Client: The target is a DUF2811 domain-containing protein from Leptolyngbyaceae: MITTSISTIVEVKEPLHSALQRFLDTHSDWDQDRLLNAALSLFLLQNSQTREPDAARIYLDSIFKHPAEDL

The starting nanobody is: QVQLVESGGGLVQAGGSLRLSCAASGRTSSIKIVGWFRQAPGKERESVAAILWDYDVTHYADSVKGRFTISRDNSKNTVYLQMNSLKPEDTAVYYCAALVELTVTPGGHFDYWGQGTQVTVSS

Co-folded model of the target and the binder:
């Protein structure tokens, strides 16, 4: 499966970034990209008034083991 | 509040096909995801396929992609796993599971589980 990615720059509050790093240090099957895409897609699915099939696909793919680690 | 019952398992020769069914009852309107999992003797349970109920969006493990198809019948509260081109490595107990609240829980923990159905693929 080919997924197009966009690189963007965001500011993350320092205490939240520290918590993120601690989580990643103790959860080896997660990485920052997987976590952020899972969180963003979940937020959109829970709060969007319209159907978001691409967000749904990204969400479903992210809650199972990361495919890149198996490739 | 949700009960799941698998059926359709059995013995099949390599290269053959089986269709598993997962019938849901109870508070089925609360279901967000149905997934199929399998566990072979001495191995950890692994995800096989999943469907996000309201979107008909699917996910497959790499080892089954192109051979297995998950689908659902809206009128029957039933999810199917069509298994084609079966290999001896597919031998396992297959479970369906349901998630009723979307989350990013590591490992794909699901709220409700069926009893499992045995699939045995002989060479």
């Amino acid at each position: 499966m080919i997924t197009t990615s966009i690189s963007t720059i965001v500011e993350v509050k320092e205490p939240l970034h520290s918590a993120l790093q601690r989580f990643l240090d103790t959860h080896s099957d997660w990485d920052q990209d997987r976590l952020l895409n899972a969180a963003l897609s979940l937020f959109l699915l829970q709060n969007s008034q319209t159907r978001e099939p691409d967000a749904a696909r990204i969400y479903l793919d992210s809650i199972f083991k990361h495919p890149a680690e198996d490739l | 509040q949700v009960q799941l019952v698998e059926s359709g398992g059995g013995l099949v020769q390599a290269g053959g096909s089986l269709r598993l069914s997962c019938a849901a009852s109870g508070r089925t309107s609360s279901i967000k995801i149905v997934g199929w999992f399998r566990q072979a003797p001495g191995k950890e349970r692994e995800s096989v396929a999943a469907i996000l109920w309201d979107y008909d969006v699917t996910h497959y493990a790499d080892s089954v992609k192109g051979r297995f198809t998950i689908s659902r019948d809206n009128s029957k509260n039933t999810v199917y796993l069509q298994m084609n081109s079966l290999k001896p490595e597919d031998t396992a107990v297959y479970y369906c599971a349901a998630l009723v609240e979307l989350t990013v829980t590591p490992g794909g923990h699901f709220d409700y589980w069926g009893q499992g159905t045995q699939v045995t693929v002989s060479s």

Where do they meet?

Consultant: On a largely helical, hydrophobic site. The binder's CDR1 and CDR2 cover target A56 and L60, CDR3 reaches target W30, L42 and Y59, and the framework helps surround target F64. Numbering is sequential along each chain, not by an antibody scheme. Every structure and binding effect here is computed, not measured.

Client: What do A50G, L52I and H59G do?

Consultant: They are predicted to be neutral, so the start remains the running best. Both glycines largely lose contact with target F64, and binder H59's hydrogen bond to target D61 disappears. However, the pose shifts and binder I52, I33 and V57 gain target L60, Y59 and P53 respectively, which may compensate.

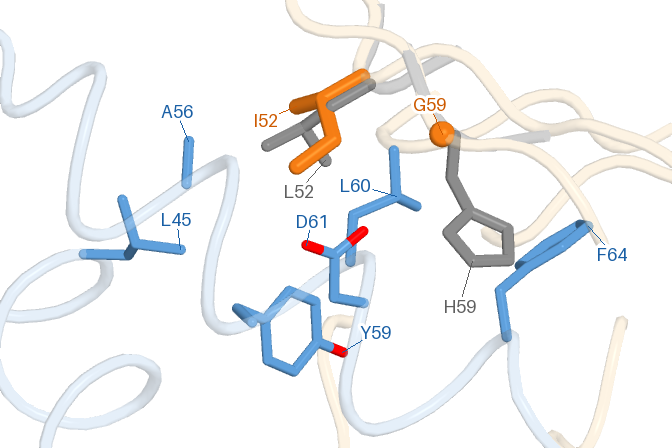
L52I and H59G near target A56, L60 and D61, with old side chains gray, new ones orange and target residues blue. In every panel, a dashed line is a polar contact in that particular model; the text follows the consensus of the predictions, so the two can differ.

Client: And I33L, L52F and G107A?

Consultant: The prediction is again neutral. Binder L33 keeps target L60, the larger F52 adds target Y59 and L60, and A107 reaches target F64. Binder P106 loses target W30, possibly offsetting those gains.

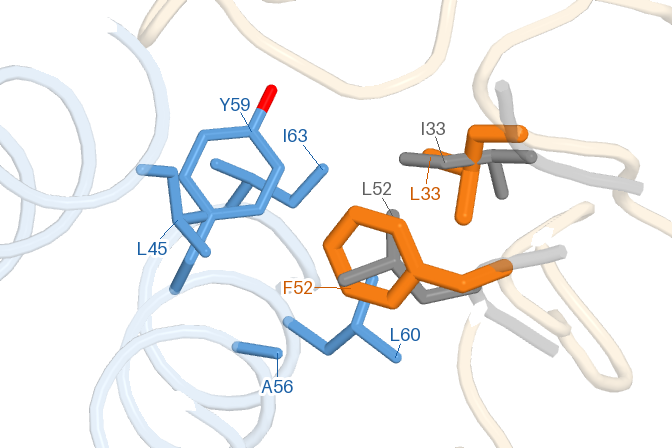
L52F and I33L near target A56, Y59 and L60.

Client: How about L52M, D54E and Y55W?

Consultant: This variant is predicted to be neutral. Binder M52 adds target L60, while W55 gives up target E52 and A56. Binder E54 keeps the hydrogen bond to target R51, plausibly because that bond involves backbone.

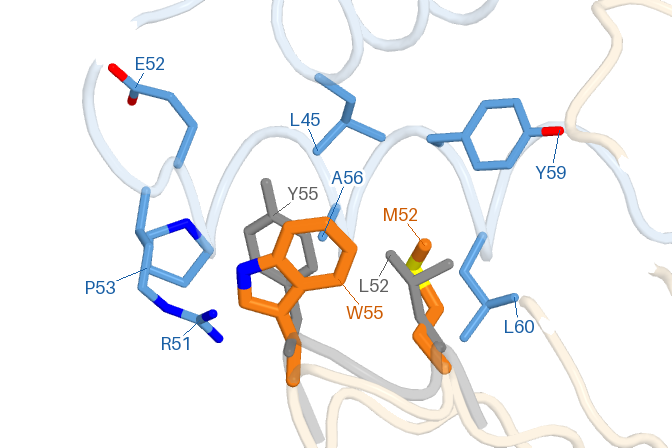
Y55W and L52M near target L45, R51 and L60.

Client: What about Y55F, H59F and G107A?

Consultant: Together they are predicted to be neutral. Both phenylalanines preserve the old rings' packing. Binder F55 gains a backbone hydrogen bond to target R51, F59 cannot hydrogen-bond to target D61, and A107 finds no lasting partner.

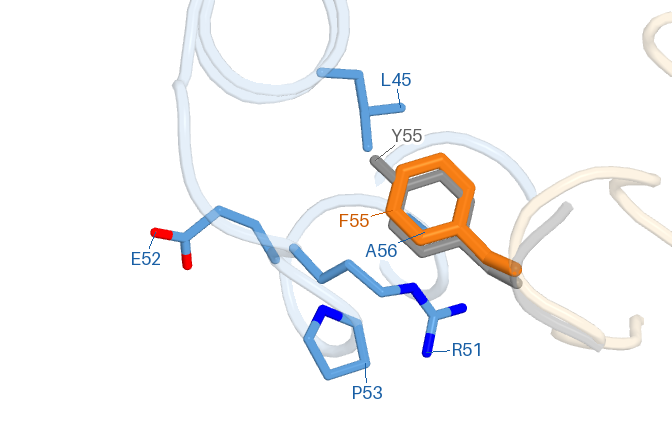
Y55F near target L45, R51, E52 and A56.

Client: And I33T, L52A and D54S?

Consultant: These are predicted to be deleterious. No reliable pose emerges, so the new contacts are unknown. Shrinking binder I33 and L52 may remove hydrophobic cover from target L60 and A56.

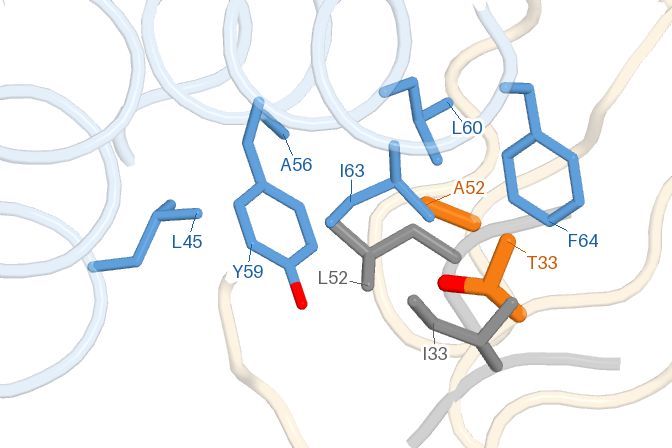
I33T and L52A near target A56 and L60.

Client: What do T105R, P106S and G108L do?

Consultant: They are predicted to be beneficial, and all three enter the running best. Where glycine only brushed target I63, binder L108 rests against target I63 and F64. Binder S106 trades proline's packing on target W30 for a backbone hydrogen bond to it and contact with target F23. Binder R105 only grazes W30. The added hydrophobic burial and hydrogen bond may both help.

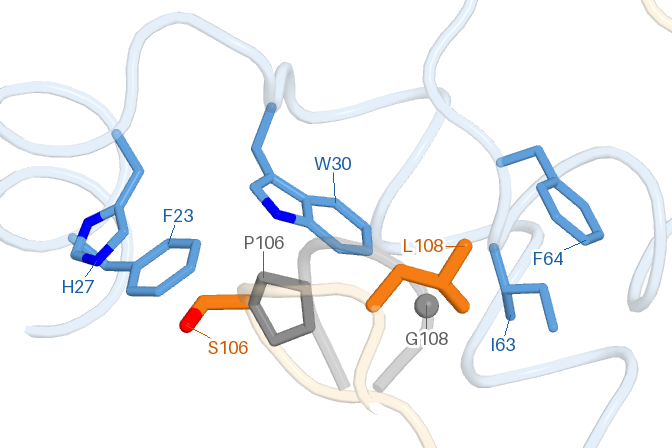
P106S and G108L near target F23, W30, I63 and F64.

Client: On that background, what about L52F, T103N and V104W?

Consultant: The predicted effect is strongly deleterious. Binder V104 nestled against target W30, A38 and L42, whereas tryptophan makes only glancing contacts, suggesting it is too bulky. Binder S106 also loses its hold on target F23 and W30. Binder F52 broadens its packing and N103 keeps the backbone bond to target Y59, apparently without making up the loss.

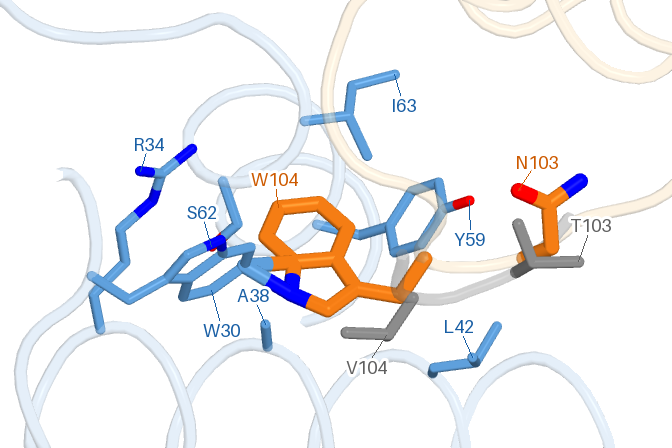
V104W and T103N near target W30, A38, L42 and Y59.

Client: And D56G, T103V and V104I?

Consultant: They are predicted to be neutral and are not kept. Binder position 56 has no stable contact either way, V103 retains the backbone bond to target Y59, and the slightly longer I104 adds target A39.

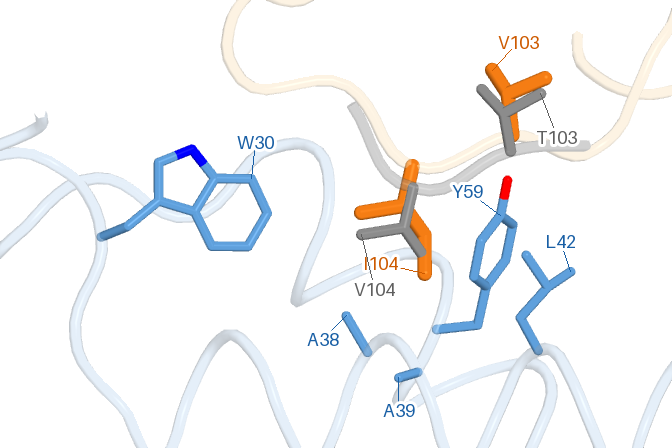
V104I and T103V near target A38, A39, L42 and Y59.

Client: How do A50R, S106K and F110M fare?

Consultant: They are predicted to be strongly deleterious, with no dependable pose. Binder A50 and F110 both lay against target F64, and S106 against target F23. Long, charged side chains may suit those aromatic surfaces poorly, though no edit is isolated.

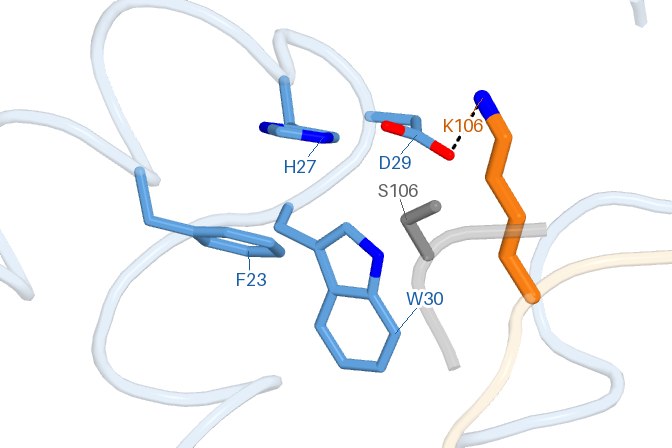
S106K near target F23 and W30.

Client: What about I33R, Y55F and L102S?

Consultant: This variant is also predicted to be strongly deleterious, and its pose is uncertain. Y55F appeared in a neutral variant, so suspicion falls on placing a charge beside target L60, or replacing the leucine on target L42 and Y59 with a small polar residue.

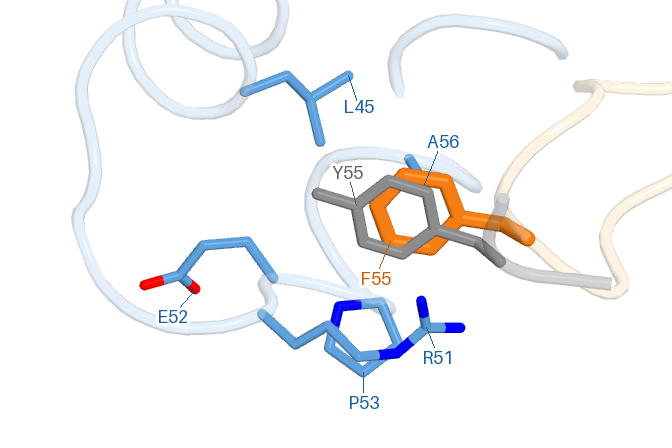
Y55F near target L45, R51 and A56.

Client: And A50Y, L102I and R105M?

Consultant: Strongly deleterious is the prediction, with no trustworthy pose to explain it. Tyrosine might crowd target F64, and isoleucine's earlier branching might fit target L42 and Y59 less well than leucine.

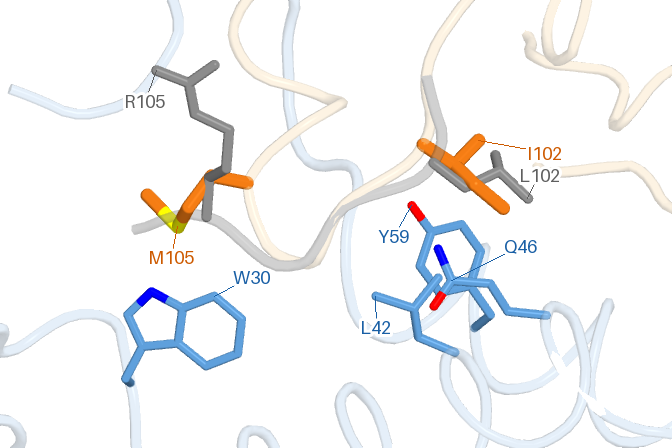
L102I and R105M near target W30, L42 and Y59.

Client: What do A50F, Y55H and T103F do?

Consultant: They are predicted to be deleterious. Binder F50 adds target L60, F103 keeps the backbone bond to target Y59, and H55 loses target R51 and E52. The contacts do not settle the cause; extra bulk at binder 50 or 103 is one possibility.

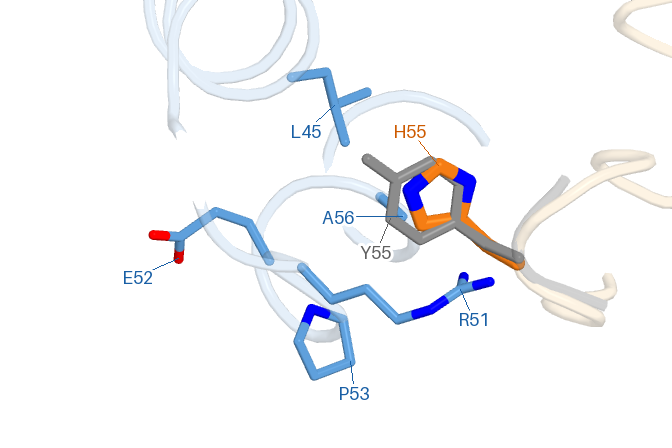
Y55H near target L45, R51, E52 and A56.

Client: How about T103V, S106P and L108G?

Consultant: That combination is predicted to be deleterious. Binder G108 abandons target I63 and F64, while P106 touches target F23 and H27 but loses the bond to target W30. Binder V103 keeps its bond to target Y59, so the two reversions are the likelier cause.

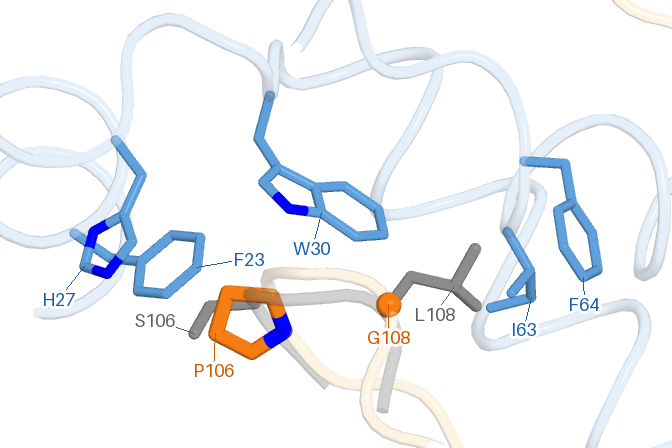
S106P and L108G near target F23, W30, I63 and F64.

Client: And T103V, V104I and G107P?

Consultant: These are predicted to be beneficial, and all join the running best. Binder V103 and I104 keep their predecessors' contacts. Binder S106 loses target F23 but now packs against target W30, with a different hydrogen bond to it, and binder I33 gains target Y59. Binder P107 has no lasting contact. Since the other two edits were neutral alongside D56G, proline may help by stiffening the loop.

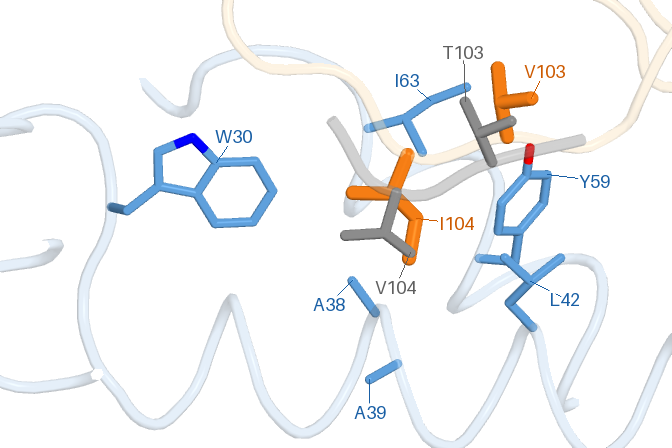
V104I and T103V near target W30, A38, L42 and Y59.

Client: From there, what about I33Y, H59F and L102F?

Consultant: They are predicted to be strongly deleterious. Binder Y33 hydrogen-bonds to target Y59 and trades target L60 for I63. Binder F102 adds target L42, L45 and a backbone bond to Q46, while binder F59 loses the bond to target D61. These contacts explain the drop poorly. H59F was tolerated earlier, so the other two rings may strain the fit.

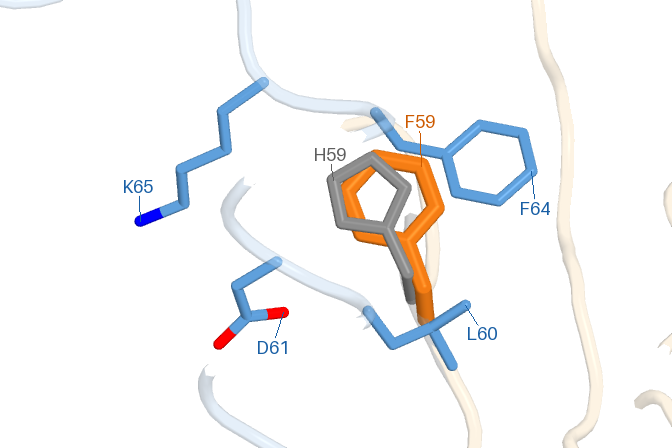
H59F near target L60, D61 and F64.

Client: And I51N, Y55G and T58V?

Consultant: The variant is predicted to be neutral, leaving the running best unchanged. Binder positions 51 and 58 still only skim target L60. Binder G55 loses target L45, R51, P53 and A56, and D54 loses its bond to target R51, suggesting this edge contributes little.

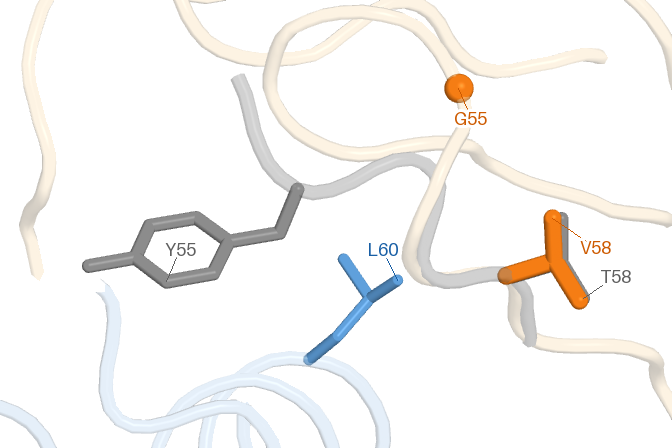
Y55G and T58V with target L60, the old binder overlaid on the new pose.

Client: Which design is best overall?

Consultant: The one carrying T103V, V104I, T105R, P106S, G107P and G108L, all in CDR3. Together they are predicted to be strongly beneficial relative to the start, with moderate confidence in the modelled interface. Its sequence is: QVQLVESGGGLVQAGGSLRLSCAASGRTSSIKIVGWFRQAPGKERESVAAILWDYDVTHYADSVKGRFTISRDNSKNTVYLQMNSLKPEDTAVYYCAALVELVIRSPLHFDYWGQGTQVTVSS

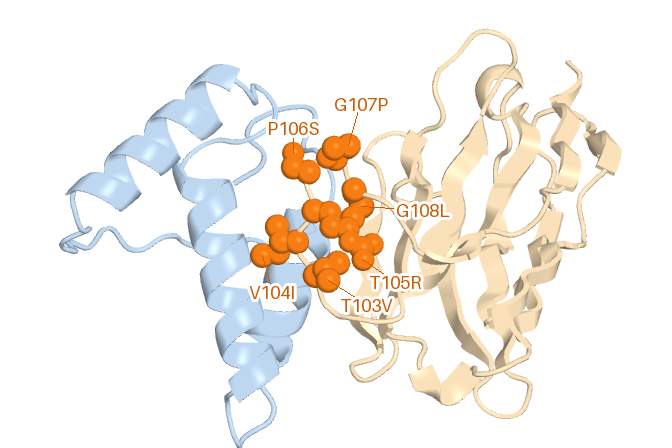
The final complex, with the target pale blue, the binder pale orange and side chains that differ from the start as orange spheres.

Client: What does this target want from a binder?

Consultant: The predictions favor well-fitted hydrophobic cover, although edits always come in groups, so individual preferences are inferred. In CDR3, they favor isoleucine or valine at 104 against target W30, A38 and L42, serine at 106 hydrogen-bonding to W30, and leucine at 108 on target F64, perhaps braced by proline at 107. Binder 103 keeps its backbone bond to target Y59 with varied side chains.

They also favor aliphatic residues at binder 33 and 102 around target Y59 and L60, and a small residue at 50 with F110 around target F64. Binder 52 accepts several sizeable hydrophobic residues, while 55 and 59 are fairly forgiving. They disfavor charges against the hydrophobic patches, large rings at binder 33, 50, 102 or 104, and shrinking 33 and 52 together.